The target is a DUF22 domain-containing protein from Methanotrichaceae.

Target sequence: MPVITHRVKKIIEEIDEQKRVPFDFALQGTCHIDYLIAEEDKKFRSGDAKPVKIKKVAIPRNTILLISPYGRHGIGQVISIGEEIAMPVELDRSADHALFVAGVDGSVKREELLGVMMLIPIIPQIRR

Starting minibinder sequence: DPFLEMLILLSEAFLDQVMRTYRYWAGSPEANSDDGRFVKLILRRAKQSIQWQIEYLERVLNY

Here is the predicted structure of the unmutated complex.
């Protein structure tokens, strides 16, 4: 981590001491976080599922995508991202829409954070 | 490898969420509008993308 406060450092140390799982994501290293930011205004009624144009995000080849369950918008959350052309994981991909589901009436606005995604690179040639 | 198995399970959960959203939305009056056809297209592409991710992880896990 490039910058660590005393409180953040203490939390990290406590997590490391309690780690018992054979795997974990490093707090740095192979997992990246990226942000899903609206590029348009769109109105929603409760229960609507609509694509929202987003600032284009890149998904490198051999990297899987997870949408964080931690929602960051007041009226709903992203459940997936949309690509104009679906491509297999072995290829570089990109997305320019996020599928947003509203839990209450409201709107999203240009430049608002809709959600967070995690990018996890995989090494496909060696599987032991 | 428990890590790869967890990633498969999470990806399957996202696929299920997309499929449940599609089934719920497909029964609404909006599903038959011009905008609704675009939503349907996007949902199908998301489904395909997540399915390919699961298949990729299964190949890695099984080799």
């Amino acid at each position: 981590m490039p910058v660590i406060t005393h409180r953040v450092k203490k939390i990290i140390e406590e997590i490391d001491e309690q780690k018992r799982v054979p795997f974990d994501f490093a707090l740095q290293g192979t997992c990246h976080i990226d942000y899903l930011i609206a590029e348009e205004d769109k109105k929603f009624r409760s229960g609507d599922a609509k694509p929202v144009k987003i600032k284009k995000v890149a998904i490198p080849r051999n990297t899987i995508l997870l949408i964080s369950p931690y929602g960051r918008h007041g009226i709903g959350q992203v459940i997936s991202i949309g690509e104009e052309i679906a491509m297999p994981v072995e290829l570089d991909r990109s997305a320019d829409h996020a599928l947003f589901v509203a839990g209450v009436d409201g709107s999203v606005k240009r430049e608002e954070l809709l959600g967070v995604m995690m990018l996890i690179p995989i090494i496909p040639q060696i599987r032991r | 490898d428990p890590f790869l198995e967890m990633l498969i399970l999470l990806s399957e959960a996202f696929l299920d969420q997309v499929m449940r959203t599609y089934r719920y939305w497909a029964g609404s009056p909006e599903a038959n509008s011009d905008d609704g056809r675009f939503v349907k297209l996007i949902l199908r592409r998301a489904k395909q993308s997540i399915q390919w991710q699961i298949e990729y992880l299964e190949r890695v896990l099984n080799y």

All structures described here are computed, and each effect comes from comparing predicted interfaces rather than from measurement.

## Variant 1: Q53→E/Y56→I

Both mutations lie in binder helix 2. Q53 contacts target I64 and V89 and hydrogen-bonds to the L65 backbone, while Y56 hydrogen-bonds to target N62 and rests against V89, E90 and I122. Predicted affinity decreases, and the starting sequence remains the working design. The variant cannot be placed reliably on the target. A charge beside hydrophobic residues, loss of the tyrosine's contacts, or both may be responsible.

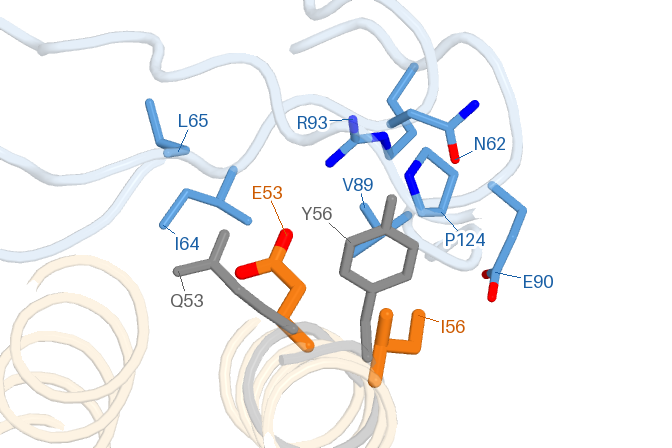
Q53→E/Y56→I overlaid on the earlier pose, with old side chains in gray, new ones in orange, and target residues including N62, I64, L65 and V89 in blue. In every panel, a dashed line is a polar contact in that particular model; the text follows the consensus of the predictions, so the two can differ.

## Variant 2: L7→W

In helix 1, L7 sits against target I64 and I120. Replacing it with tryptophan is predicted to impair binding, so leucine stays. No dependable binding mode emerges, possibly because the indole is too bulky for this hydrophobic patch.

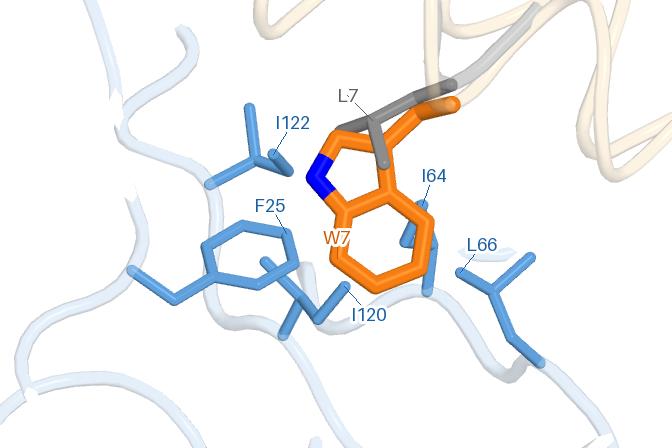
L7→W overlaid on the earlier pose, near target I64, I120 and I122.

## Variant 3: Q53→V/Y56→I

This pair puts branched aliphatic residues in place of the side chains that hydrogen-bond to the target's L65 backbone and N62. It is expected to reduce affinity and is not retained. The binder's placement is again uncertain. Since valine is neutral, charge at position 53 cannot explain both double mutants. Lost hydrogen bonds could, although neither position is tested alone.

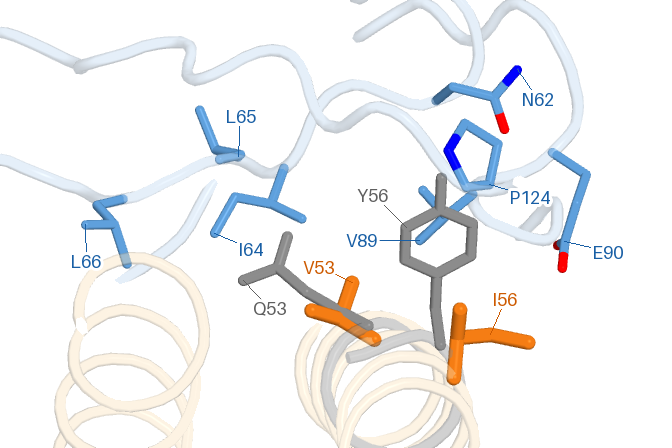
Q53→V/Y56→I overlaid on the earlier pose, near target N62, I64, L65 and V89.

## Variant 4: F3→M

F3, near the start of helix 1, contacts target I120. With methionine, predicted affinity is essentially unchanged, and the working design keeps phenylalanine. M3 meets target F25 instead, and binder L7 loses its contact with I120. One hydrophobic arrangement appears to substitute for another.

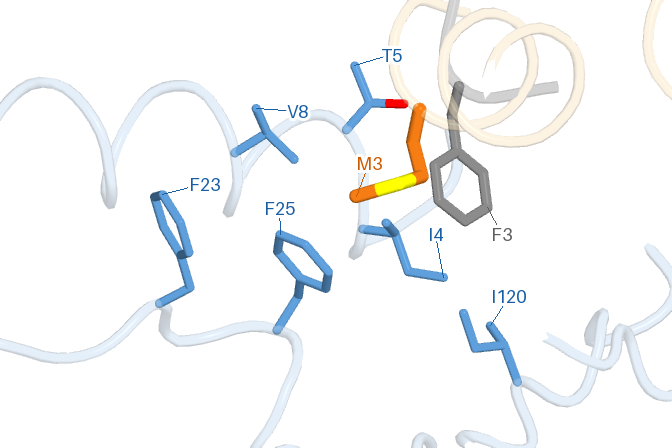
F3→M with target F23, F25 and I120.

## Variant 5: L9→R/Y63→N

L9 in helix 1 has no consistent target partner, and the C-terminal Y63 only grazes target R127. Together the mutations are predicted to improve binding, and both enter the working design. R9 also lacks a consistent partner, whereas N63 lies against R127 and hydrogen-bonds to it through its own backbone. The smaller residue may let the terminus settle closer, but the two mutations' contributions cannot be separated.

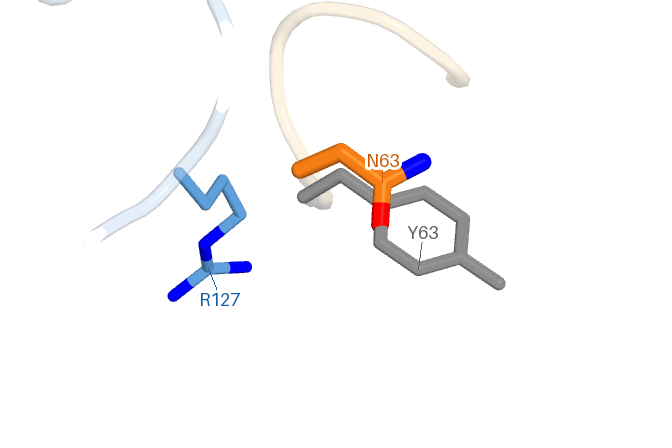
Y63→N beside target R127, with the old binder overlaid on the new pose.

## Variant 6: Q17→Y

Q17 in helix 1 makes marginal contact with target Q77 and I79. Tyrosine here is predicted to diminish binding and is set aside. The modelled complex is too uncertain to assign new contacts. A rigid ring may not fit where the flexible glutamine does.

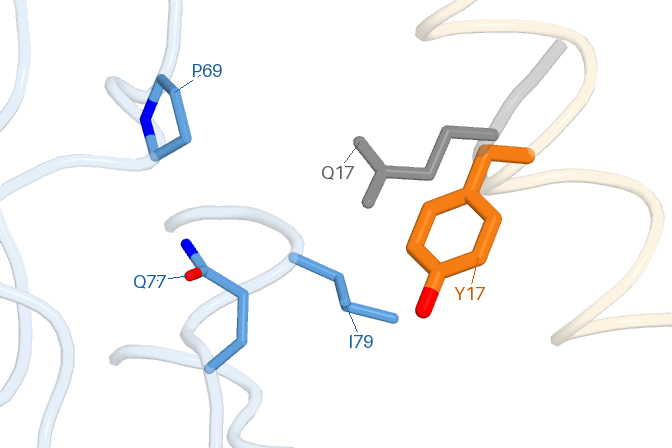
Q17→Y with target P69, Q77 and I79.

## Variant 7: V39→A

V39 in helix 2 rests on target A49. Predicted affinity increases when it is shortened to alanine, and the mutation is carried forward. A39 only brushes target A49, P51 and L99, but binder D35 gains a salt bridge to target K42 and binder I42 reaches target G82. Removing bulk probably lets this stretch of helix sit closer.

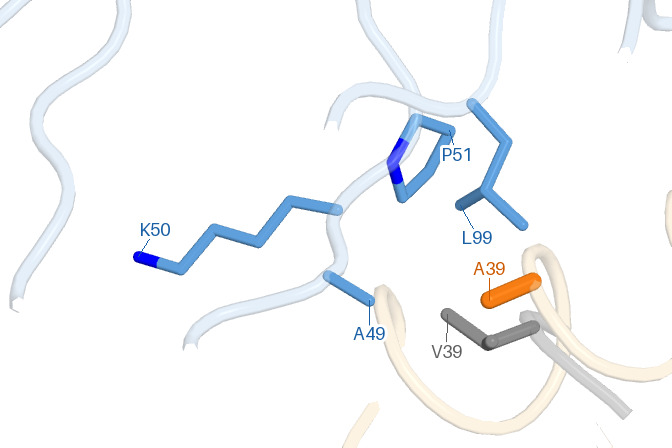
V39→A with target A49, K50, P51 and L99.

## Variant 8: W52→Y

W52 in helix 2 covers the target loop residues A86, M87 and P88. Tyrosine has little effect on predicted binding, and tryptophan is retained. Y52 meets the same residues, suggesting that either aromatic ring suits this loop. Elsewhere, binder L7 gains contact with target I64, while the D35 salt bridge and I42 contact that accompanied V39→A are lost.

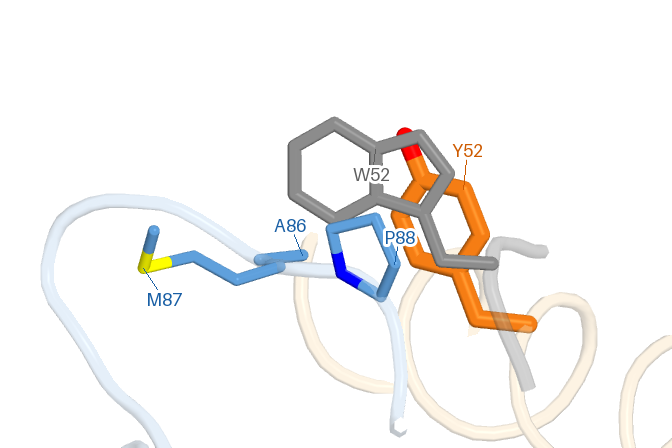
W52→Y with target A86, M87 and P88.

## Variant 9: F14→H

F14 in helix 1 makes a hydrophobic contact with target I67. Histidine is expected to enhance affinity and joins the working design. In place of that contact, H14 forms a hydrogen bond to the backbone of target I79. The likely advantage is a ring that can satisfy a polar backbone group, which phenylalanine cannot do.

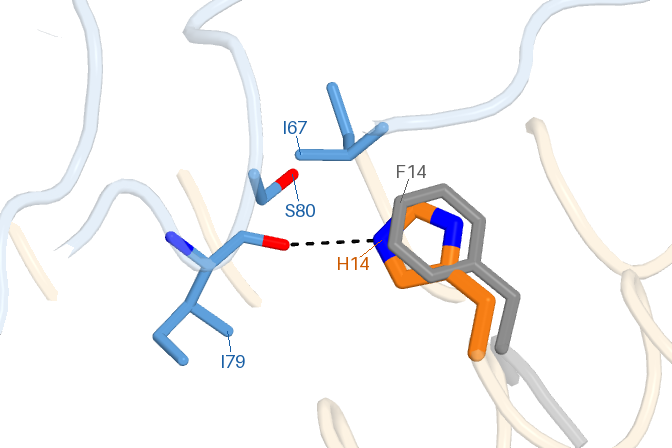
F14→H with target I67, I79 and S80.

## Variant 10: F38→M

F38 in helix 2 lies against target P51 and H97. Predicted affinity holds steady with methionine, which is not adopted. M38 keeps both partners. Binder T21 and I42 gain contacts with target I79 and H97, respectively, and binder W25 hydrogen-bonds to the target A49 backbone. Why these additions bring no net benefit is unclear.

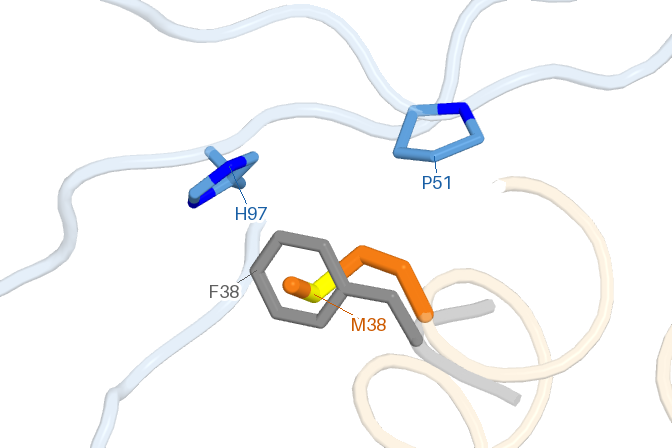
F38→M with target P51 and H97.

## Variant 11: F38→L

Leucine now replaces the same phenylalanine beside target P51 and H97. Binding is predicted to stay about the same, so F38 remains. The binder shifts on the target, yet L38 keeps both partners, and the additional contacts seen with methionine recur. This site seems to accept hydrophobic side chains with or without a ring.

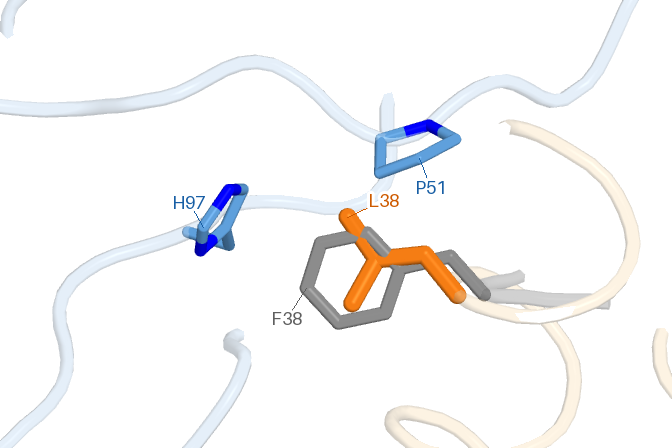
F38→L with target P51 and H97.

## Variant 12: D1→N

The binder's N-terminal D1 has no stable contact with the target. Neutralizing its side chain leaves predicted affinity largely unaltered, and the mutation is dropped. N1 skims target F23, and binder Y56 adds a contact with target I64. The position is probably too peripheral to matter much.

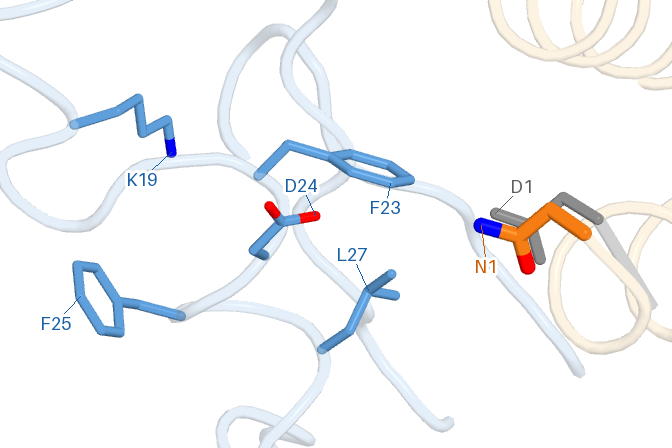
D1→N near target F23, D24 and F25.

## Variant 13: E30→D

E30, in the loop between the binder's helices, has no persistent target partner in the working design. Aspartate is expected to make little difference to affinity, and glutamate stays. D30 lies near the similarly charged target D48, but any repulsion may be softened by solvent or loop flexibility.

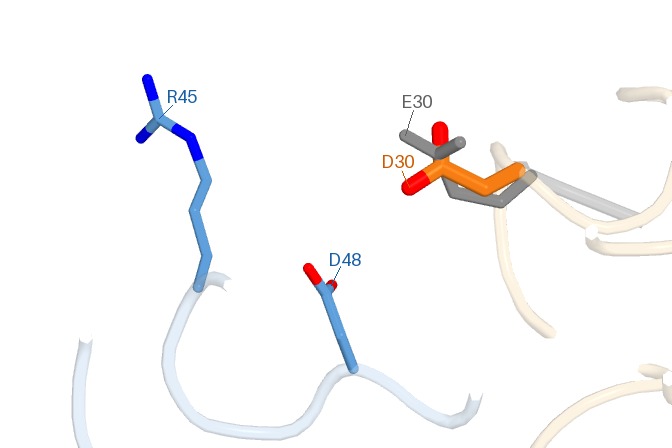
E30→D with target R45 and D48.

## Variant 14: W25→I

W25, near the end of helix 1, contacts target A49. Isoleucine is predicted to boost binding substantially and becomes part of the working design. I25 preserves the A49 contact, while neighboring Y24 now rests on target G47 and hydrogen-bonds to its backbone. Binder A39 also settles against target P51. The bulky indole may have kept this end of the binder from seating fully.

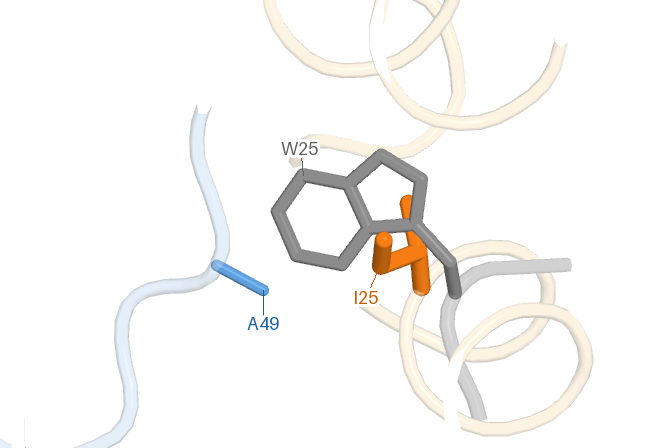
W25→I with target A49.

## Variant 15: A39→N

A39 in helix 2 now sits against target P51. With asparagine, predicted affinity decreases, so alanine is kept. N39 hydrogen-bonds to the target A49 backbone and touches K50 and L99, and binder T21 reaches target I79. However, binder D35 and I42 lose their respective contacts with target K50 and P51. As with valine, the larger residue seems to hinder its neighbors, here at a cost that the new hydrogen bond does not offset.

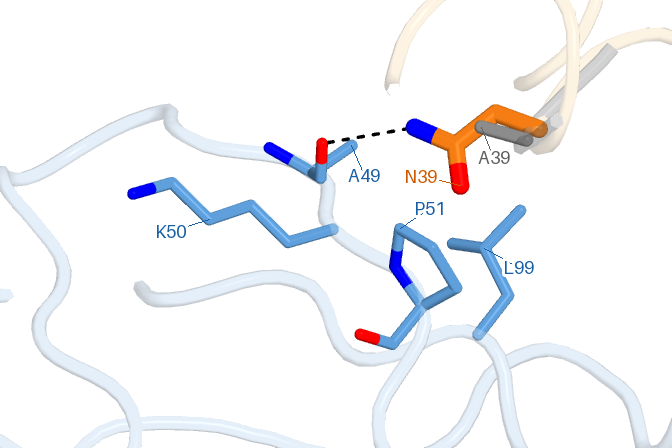
A39→N with target A49, K50, P51 and L99.

## Variant 16: F38→L

F38 still contacts target P51 and H97, and leucine is now tested with I25 present. Predicted binding is again comparable, and the working design is unchanged. L38 retains both partners. Binder Y24, I42 and N63 gain contacts with target A49, H97 and R127, respectively, while binder D35 parts from target K50, and binder A39 and I42 from target P51. These changes appear to cancel.

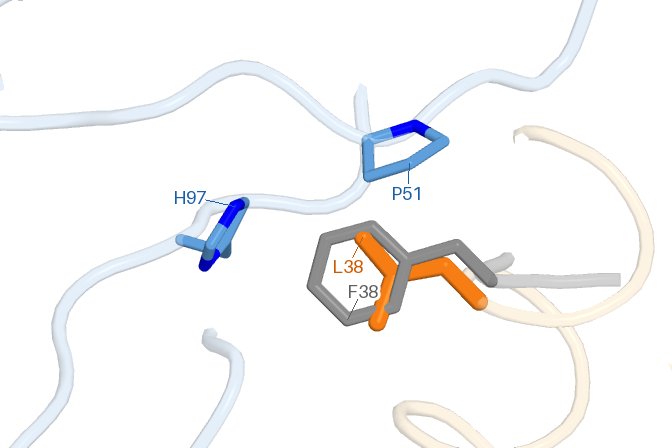
F38→L beside target P51 and H97.

## Overall design and target preferences

The best design is variant 14, which carries L9→R/F14→H/W25→I/V39→A/Y63→N. Its interface is modelled with confidence, and its predicted binding is far better than that of the starting sequence.

Final sequence: DPFLEMLIRLSEAHLDQVMRTYRYIAGSPEANSDDGRFAKLILRRAKQSIQWQIEYLERVLNN

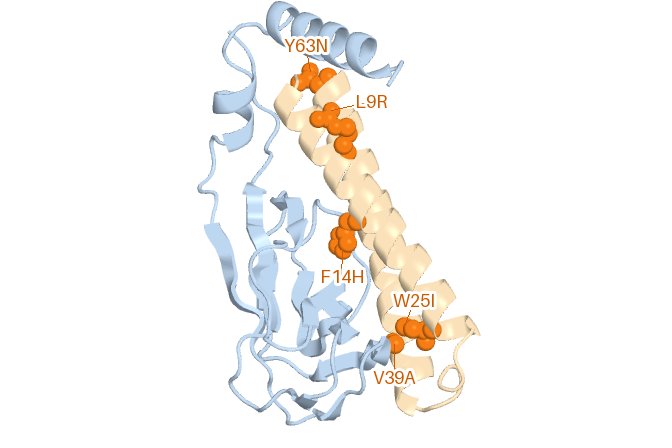
The final complex, with the target in pale blue, the binder in pale orange and side chains that differ from the start as orange spheres.

The predictions favor hydrophobic side chains at binder positions 3, 4, 7, 10, 57 and 60, covering the target surface formed by F23, I64, L66, I120, I122 and P124. They also favor an aromatic residue at 52 against the target's A86–P88 loop, and nonpolar residues at 38, 42 and 43 around target P51, H97 and L99. Phenylalanine, methionine and leucine serve about equally at 38.

Polar contacts complete the modelled interface. Binder H14, Y24, R45 and Q53 hydrogen-bond to the target backbone, and binder S49 and Y56 to target E83 and N62. Binder D35 and R59 form salt bridges with target K42 and E90. Of these positions, only 14 is varied alone, and it favors histidine over phenylalanine. R9 and N63 are supported only as a pair.

Near target G47–P51, the predictions favor less bulk, with isoleucine at binder position 25 and alanine at 39, apparently so that neighboring residues can engage. They disfavor tryptophan at 7 or 25, tyrosine at 17, valine or asparagine at 39, and replacing Q53 and Y56 together.